# Antibody Fv design against the PLEKHA1 PH domain

The target is the PH domain of human pleckstrin homology domain-containing family A member 1 (PLEKHA1). The site spans strands bearing lysine and arginine, a neighbouring aspartate-containing helix and loop, and the start of another helix.

Target sequence: AVIKAGYCVKQGAVMKNWKRRYFQLDENTIGYFKSELEKEPLRVIPLKEVHKVQECKQSDIMMRDNLFEIVTTSRTFYVQADSPEEMHSWIKAVSGAIV

Starting Fv: VH: QVQLVQSGAEVKKPGSSVKVSCKASGYTFTGHIMHWVRQAPGQGLEWIGYIRPRTGKTEYNQKFKDKATITADESTNTAYMELSSLRSEDTAVYYCARTHMVDWYWGQGTLVTVSS VL: DIQMTQSPSTLSASVGDRVTITCSASSSVSNLHWYQQKPGKAPKLLIYTVNDLESGVPARFSGSGSGTEFTLTISSLQPDDFATYYCHQTDSLPFTFGQGTKVEVK

Predicted structure:
């Protein structure tokens, strides 16, 4: 069952560009789609590979607010939420699911 | 609903200063960067700088570093930009704009006219 | 500073025309956006990050490009599309805009 879903903006791995993505968290994975209407995810990350989720301390360097990071075995994902409240909600939801 | 309401038009003499206000409503003021952009008559857009209201941290376009001072007052949800030592070349419409993910919400603009 | 140069500065067109506006950056950018502005109004975002259509923007608008060369296309110009268009980069400070392209009635 879906624990949390919604639009965020994510930094691309290669070009470091910022793209809107539809994120979805369930009890086993966190992933994202190009949009809510897409059937196939662009990425699915097993929660077992997620080490921590936290507010991004580098938000000033990245020139963005409401930025959090998802630290995984393979890389760190930088994700921007819609508001401070939504950022903390994502951190809480993902952190709770990886316990 | 997000709104940015700017102070009214100003007519100023060279050498004076002006302080433009941008009152925000409909969102958590301290949670979003506020930009300032200018547009001289018949010209394009120029980014002046931004402020992060929660911390007061600012970044400036080097062109405007000695011209503009950006501040914010979180008790009134208002951002300010003060322009000093005004010259005729500073005549422009000045916009505030709040970031929201990939977009900016813009104020209505404030015309500052500098003439003898 | 990353200089953004648009071409053409002014473009005369008729309703139904395909309109193409180009934007050249002095160095490579990835976060390139397109804005529309009508007289007396603040700019309105059309396309973000090269080719993503902003919500509520008609599908006749599209963006393309990479590196230093970018294009805004209006597939079939409508009366509402007569306006000035700006490209804008947010890769590095200072953020910069192109000088604008005015699309006007032929």
């Amino acid at each position: 069952a879906v624990i949390k879903a919604g639009y965020c903006v994510k930094q691309g791995a290669v070009m470091k560009n910022w793209k809107r993505r539809y994120f979805q968290l369930d009890e086993n994975t966190i992933g994202y789609f190009k949009s809510e209407l897409e059937k196939e995810p662009l990425r699915v990350i097993p929660l077992k590979e997620v080490h921590k989720v936290q507010e991004c301390k580098q938000s000033d360097i990245m020139m963005r607010d409401n930025l959090f990071e998802i630290v995984t075995t393979s890389r760190t994902f930088y994700v921007q939420a819609d508001s401070p409240e939504e950022m903390h909600s994502w951190i809480k939801a993902v952190s709770g699911a990886i316990v | 609903q997000v709104q940015l309401v700017q102070s009214g038009a100003e007519v100023k003499k060279p050498g004076s200063s002006v302080k433009v206000s941008c009152k925000a409503s409909g969102y958590t003021f301290t949670g979003h960067i506020m930009h300032w952009v200018r547009q001289a008559p018949g010209q394009g857009l120029e980014w002046i700088g931004y402020i992060r209201p929660r911390t007061g941290k600012t970044e400036y376009n080097q062109k405007f570093k000695d011209k503009a001072t950006i501040t914010a007052d979180e008790s009134t949800n208002t951002a300010y930009m003060e322009l000093s030592s005004l010259r005729s070349e500073d005549t422009a419409v000045y916009y505030c704009a709040r970031t929201h993910m990939v977009d900016w919400y813009w104020g209505q603009g404030t015309l500052v006219t500098v003439s003898s | 500073d990353i200089q953004m140069t648009q071409s053409p500065s002014t473009l005369s067109a008729s309703v139904g025309d395909r309109v193409t506006i180009t934007c050249s950056a002095s160095s490579s950018v990835s976060n390139l956006h397109w804005y529309q502005q009508k007289p007396g109004k603040a700019p309105k975002l059309l396309i973000y990050t090269v080719n993503d259509l902003e919500s509520g923007v008609p599908a006749r608008f599209s963006g393309s490009g990479s590196g230093t060369e970018f294009t805004l296309t209006i597939s079939s110009l409508q009366p509402d599309d007569f306006a000035t268009y700006y490209c804008h980069q947010t890769d590095s400070l200072p953020f910069t805009f192109g000088q604008g392209t005015k699309v006007e009635v032929k």

Every structure and outcome here is computed, with no laboratory measurement behind it. Numbering is sequential along each chain. Binder residues carry VH or VL, and unprefixed residues belong to the target.

## CDR-H1 and the Asp65 loop

Round 1 pairs VH I33F in CDR-H1 with VL N31V in CDR-L1. The backbone of VH Ile33 hydrogen-bonds to Asp65, and VL Asn31 bonds to the Trp18 backbone. Compared with the starting design, the pair is predicted to reduce affinity sharply. No reliable bound arrangement emerges, so contacts cannot explain the loss, and neither mutation is kept.

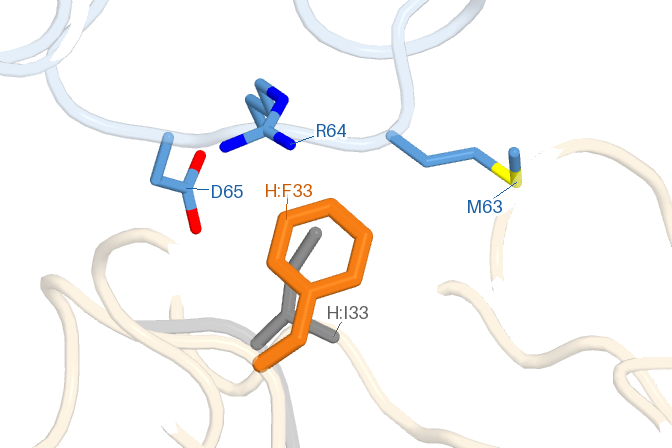
VH I33F, with the old side chain gray, the new one orange, and target Met63, Arg64 and Asp65 blue. In every panel, a dashed line is a polar contact in that particular model; the text follows the consensus of the predictions, so the two can differ.

Round 2 tries VH I33R alone, replacing the same isoleucine beside Asp65. In the model, it seems to enhance affinity, and it enters the working design. The arginine keeps the backbone bond, forms salt bridges with Asp60 and Asp65, lies against Met63 and bonds to the Ser59 backbone. Matching this acidic patch probably outweighs a lost hydrogen bond from VH Thr99 to Asp65.

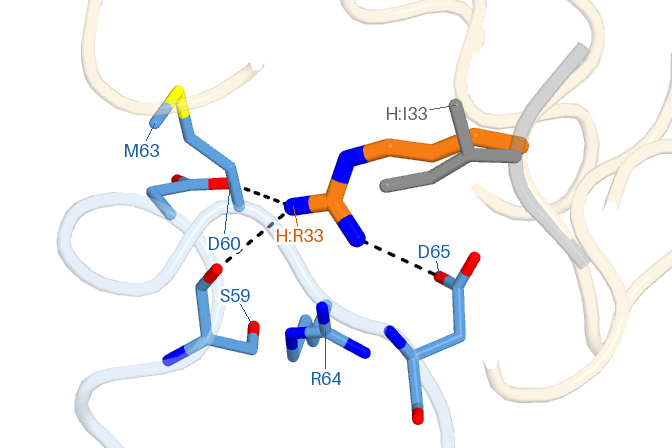
VH I33R with target Ser59, Asp60, Met63 and Asp65.

## The strand face around Val9 and Trp18

Round 3 makes VH V102L in CDR-H3, where the valine rests on Val9. For predicted binding this is likely a wash, and valine stays. Leucine also reaches Trp18, Lys19 and Arg20, but the wider contact apparently adds little.

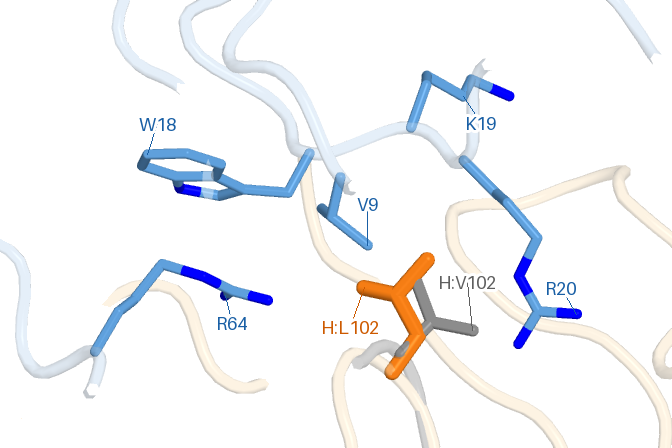
VH V102L with target Val9, Trp18, Lys19 and Arg20.

Round 4 combines VH T99S in CDR-H3 with VL T49Y in CDR-L2. VH Thr99 only grazes Asp65, while VL Thr49 touches Asn17 and hydrogen-bonds with Lys19 and the Trp18 backbone. With both installed, the Fv is expected to prove a superior binder, and both carry forward.

The serine still grazes Asp65. The tyrosine covers Val9, Trp18 and Lys19 and hydrogen-bonds to Arg64, as VL Asn31 now does too, although VL Ser30 loses its bond to the Met15 backbone. A ring linking the strands to the loop plausibly explains the gain, but neither mutation is tested alone.

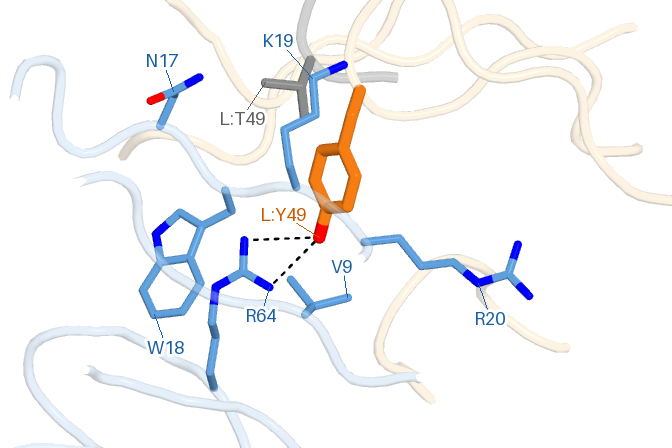
VL T49Y with target Val9, Trp18, Lys19 and Arg64.

Round 5 makes VL S30I in CDR-L1, where the serine sits against Asn17. The variant is computed to be strongly affinity-lowering and is dropped. Isoleucine touches the same residue, so the contacts leave the loss unexplained.

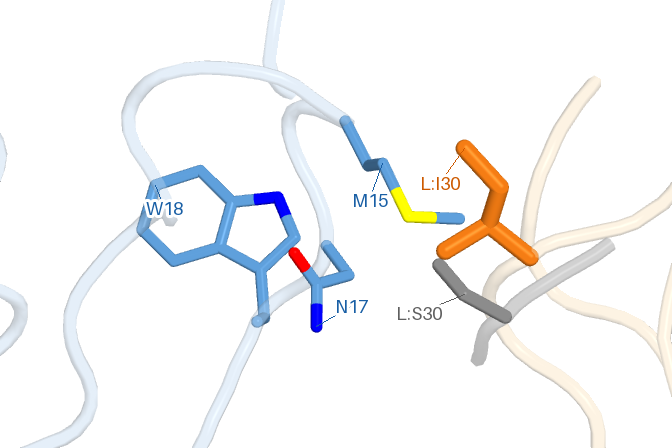
VL S30I with target Met15, Asn17 and Trp18.

## The heavy-chain loops from Asp60 to Glu85

Round 6 makes VH R33E, replacing the arginine that pairs with Asp60 and Asp65. Compared with the working design, it is predicted to reduce affinity greatly, so arginine stays. The model finds no dependable pose, plausibly because the aspartates repel glutamate.

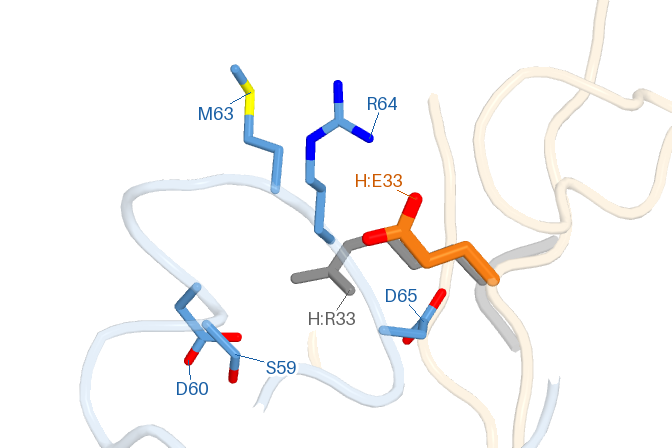
VH R33E laid onto the earlier design's pose, with target Asp60, Met63 and Asp65.

Round 7 joins VH G31H in CDR-H1 with VL Y49L. The glycine backbone bonds to Asn66, and the tyrosine spans Val9, Trp18, Lys19 and Arg64. The pair seems to diminish modelled affinity severely and is discarded. The complex cannot be placed with confidence. Crowding near Asn66 or loss of the ring could each be responsible.

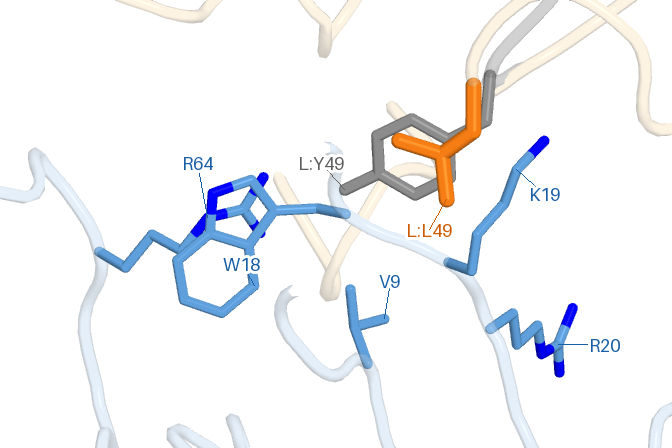
VL Y49L with target Val9, Trp18, Lys19 and Arg64.

Round 8 makes VH H100N in CDR-H3, where the histidine leans on Asp82 and hydrogen-bonds to it. This is likely an improvement in predicted binding, and it joins the working design. The asparagine only brushes Gln80 and Asp82, so the contacts do not explain the gain. A smaller side chain may simply fit more easily.

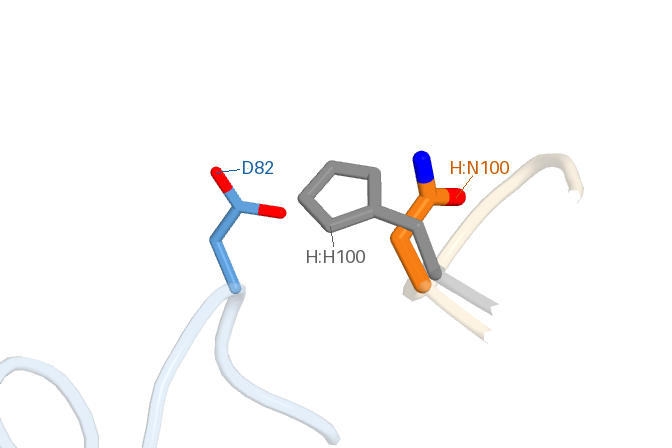
VH H100N with target Asp82.

Round 9 combines VH T28V, VH R33K and VL Y49N. VH Thr28, in CDR-H1, touches Pro84 and bonds to Glu85; the arginine bridges Asp60 and Asp65; and the tyrosine links the strands to Arg64. With these installed, the Fv is expected to prove a far inferior binder, and none is kept.

Valine loses the Glu85 bond, and lysine reaches Asp65 but not Asp60. Asparagine still meets Trp18 and Arg64 but leaves Val9 and Lys19. The VH Gly31 bond to Asn66 also disappears, and any of these losses could contribute.

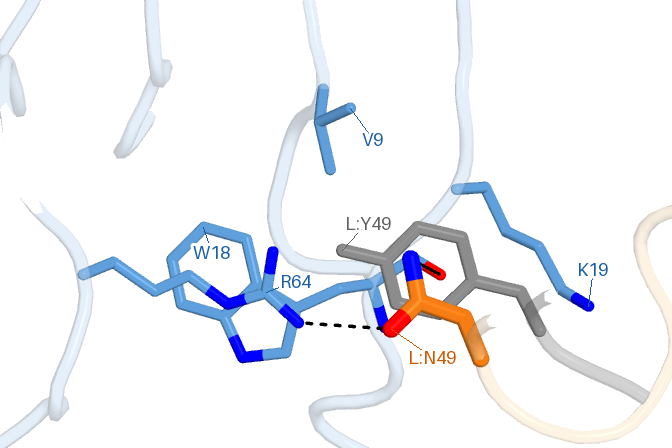
VL Y49N with target Val9, Trp18, Lys19 and Arg64.

Round 10 pairs VH G31L, at the glycine bonded to Asn66, with VH Y50F in CDR-H2, where the tyrosine skims Met63. The variant is computed to be strongly affinity-lowering and is set aside. It yields no trustworthy pose. Together with round 7, this suggests little room at VH position 31, though neither round isolates it.

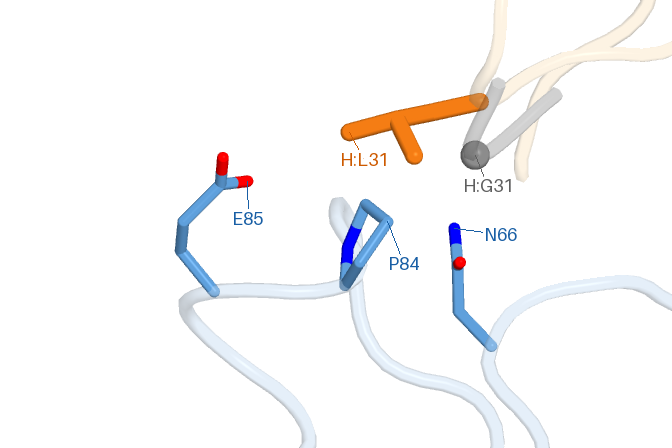
VH G31L with target Asn66, Pro84 and Glu85.

Round 11 makes VH S99H, at the serine grazing Asp65. Against the working design, it is predicted to reduce affinity steeply, so serine remains. Histidine finds no lasting target contact, and VL Asn31 loses its bond to Arg64. The position may be too tight for a ring.

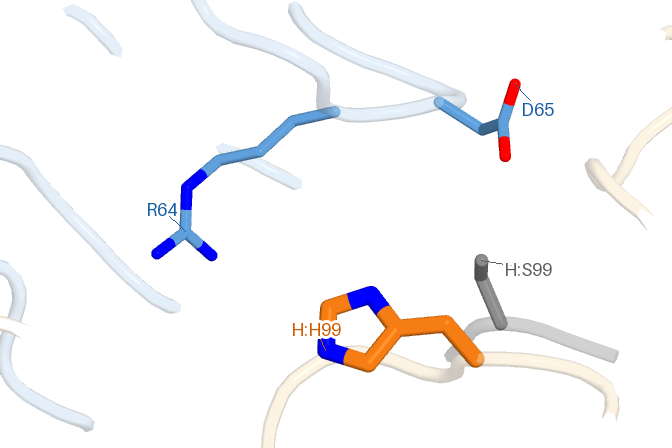
VH S99H with target Arg64 and Asp65.

## The light-chain loops and their heavy-chain neighbours

Round 12 makes VL N51S in CDR-L2, where the asparagine hydrogen-bonds to Lys19. It seems to leave predicted affinity intact and is not adopted. Serine makes no stable contact, and VL Tyr49 and VL Asp52 also release Lys19, suggesting that these contacts are dispensable here.

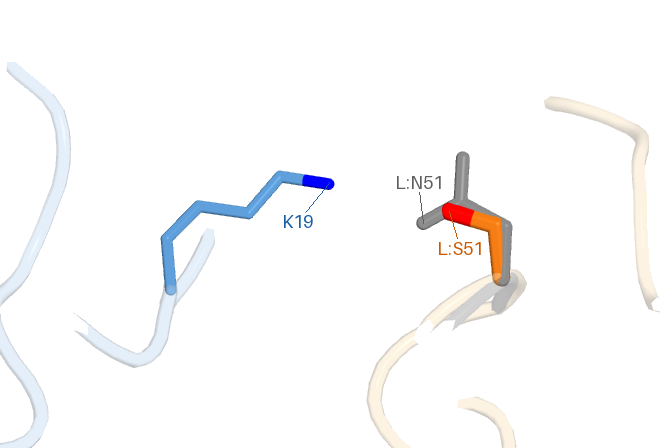
VL N51S with target Lys19.

Round 13 combines VH V102R, VL Y49F and VL L93S. The valine now rests on Arg20, the tyrosine covers the strands and bonds to Arg64, and VL Leu93 in CDR-L3 lies against Met63. The set is likely a major setback for modelled binding and is dropped.

Arginine finds no steady partner, phenylalanine keeps only Val9, and serine scarcely reaches Met63. Positive charge near Arg20, the missing hydroxyl and thinner hydrophobic contact are all possible causes.

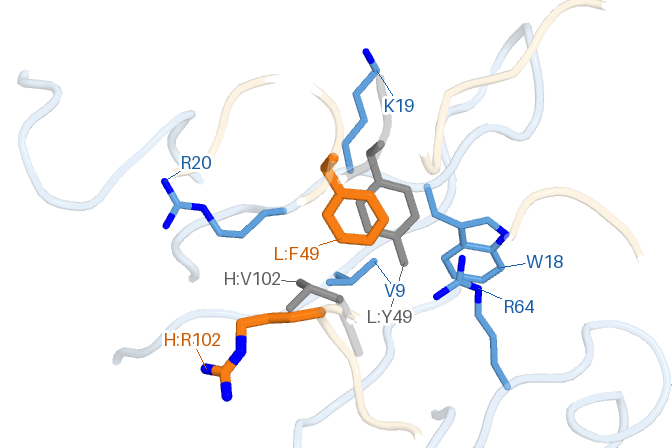
VL Y49F and VH V102R with target Val9, Trp18, Lys19, Arg20 and Arg64.

Round 14 pairs VH R33Y with VL L93A. Both old residues touch Met63, and the arginine also bridges Asp60 and Asp65. With these installed, the Fv is expected to prove a much poorer binder, so the working design stands.

The new tyrosine hydrogen-bonds to Asp60 and lies along Met63, Arg64 and Asp65, but cannot form salt bridges. Alanine hardly meets Met63. Lost charge pairing, lost packing or both may be responsible.

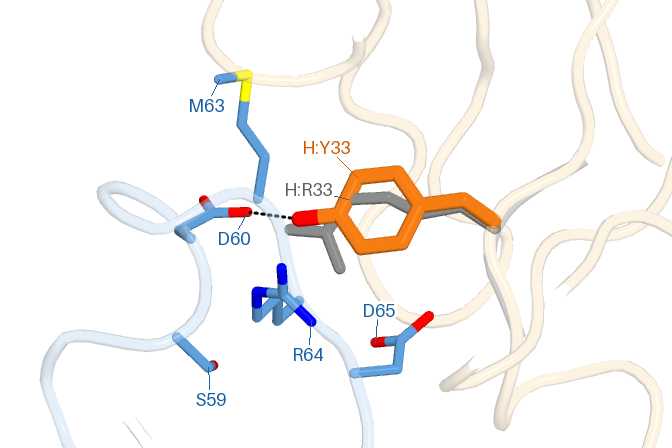
VH R33Y with target Asp60, Met63, Arg64 and Asp65.

Round 15 makes VL N31L, at the asparagine bonded to Arg64. The variant is computed to be affinity-lowering and is not kept. Leucine settles against Trp18 instead, while VL Asn51 and VL Asp52 lose their bonds to Lys19. A polar side chain probably suits this spot better, which also fits round 1.

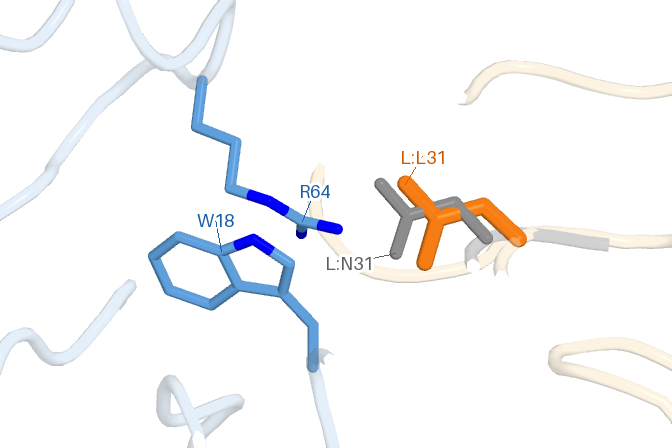
VL N31L with target Trp18 and Arg64.

Round 16 joins VH K57R in CDR-H2 with VL S30T. The lysine forms a salt bridge with Asp60, and the serine touches Asn17. Compared with the working design, the pair is predicted to preserve affinity, and it is not carried forward. Both contacts persist, probably because each mutation retains the original chemistry. VH Asn100 gains a bond to Asp82 without evident benefit.

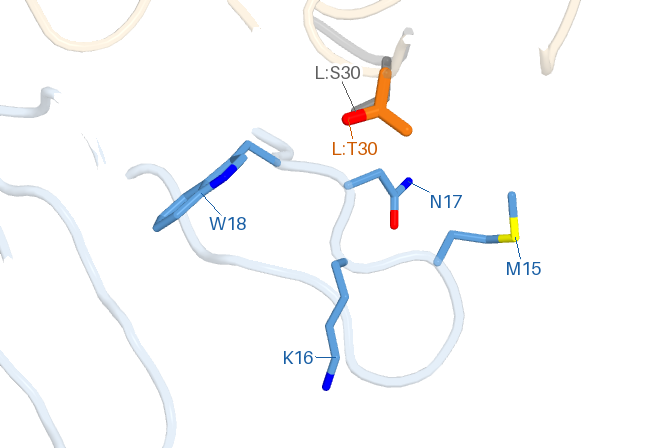
VL S30T with target Met15, Lys16, Asn17 and Trp18.

Round 17 combines VH D103G, VL Y48F and VL N51D. VH Asp103 in CDR-H3 has no consistent target contact, framework residue VL Tyr48 touches and hydrogen-bonds to Arg20, and VL Asn51 bonds to Lys19. The set seems to enhance predicted affinity and is adopted.

VL Asp51 forms a salt bridge with Lys19, while VL Asp52 switches from Lys19 to Arg20. Phenylalanine stays against Arg20, glycine remains without a steady contact, and VH Asn100 bonds to Asp82. Giving each basic residue its own acidic partner may explain the gain, but no mutation is isolated.

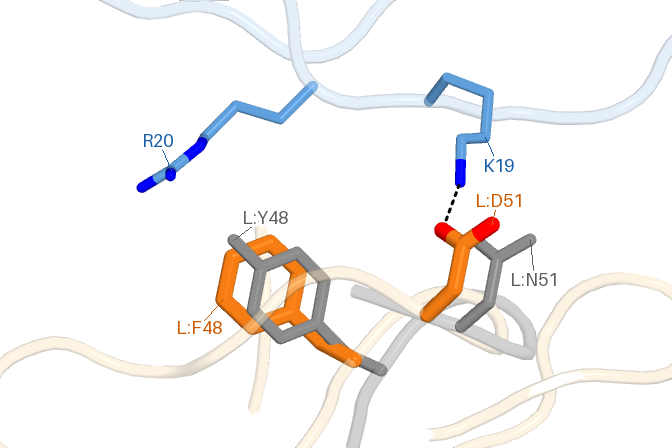
VL Y48F and VL N51D with target Lys19 and Arg20.

## The whole interface

The best design comes from round 17 and is predicted to bind far better than the start. It carries VH I33R, T99S, H100N and D103G, with VL Y48F, T49Y and N51D.

Final Fv: VH: QVQLVQSGAEVKKPGSSVKVSCKASGYTFTGHRMHWVRQAPGQGLEWIGYIRPRTGKTEYNQKFKDKATITADESTNTAYMELSSLRSEDTAVYYCARSNMVGWYWGQGTLVTVSS VL: DIQMTQSPSTLSASVGDRVTITCSASSSVSNLHWYQQKPGKAPKLLIFYVDDLESGVPARFSGSGSGTEFTLTISSLQPDDFATYYCHQTDSLPFTFGQGTKVEVK

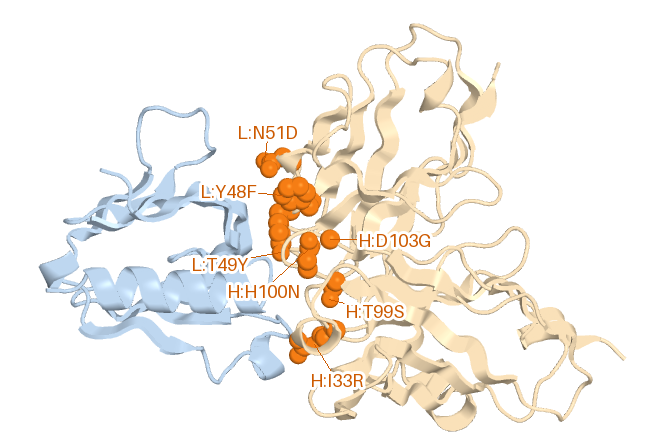
The whole final complex, with the target pale blue, the binder pale orange and side chains that differ from the start as orange spheres.

The predictions favor matching charge on both sides of the site. VH Arg33 has the clearest support, spanning Asp60 and Asp65, while VH Arg52 and VH Lys57 also pair with Asp60. On the basic strands, VL Asp51 and VL Asp52 meet Lys19 and Arg20, though that evidence comes from combined mutations.

Between these patches, the favored design places VL Tyr49 over Val9 and Trp18, and both it and polar VL Asn31 hydrogen-bond to Arg64. Hydrophobic VL Leu93 and VL Phe95 cover Met63. VH Met101, never varied, lies across Tyr7 to Val9 and Gln80 to Asp82. Compact polar side chains are preferred at VH positions 99 and 100 and VL position 30.

The predictions argue against an acid at VH position 33, histidine at VH position 99, and bulky aliphatic residues at VL positions 30 and 31. Less directly, they discourage replacing VH Gly31 or VL Tyr49, or shortening VL Leu93.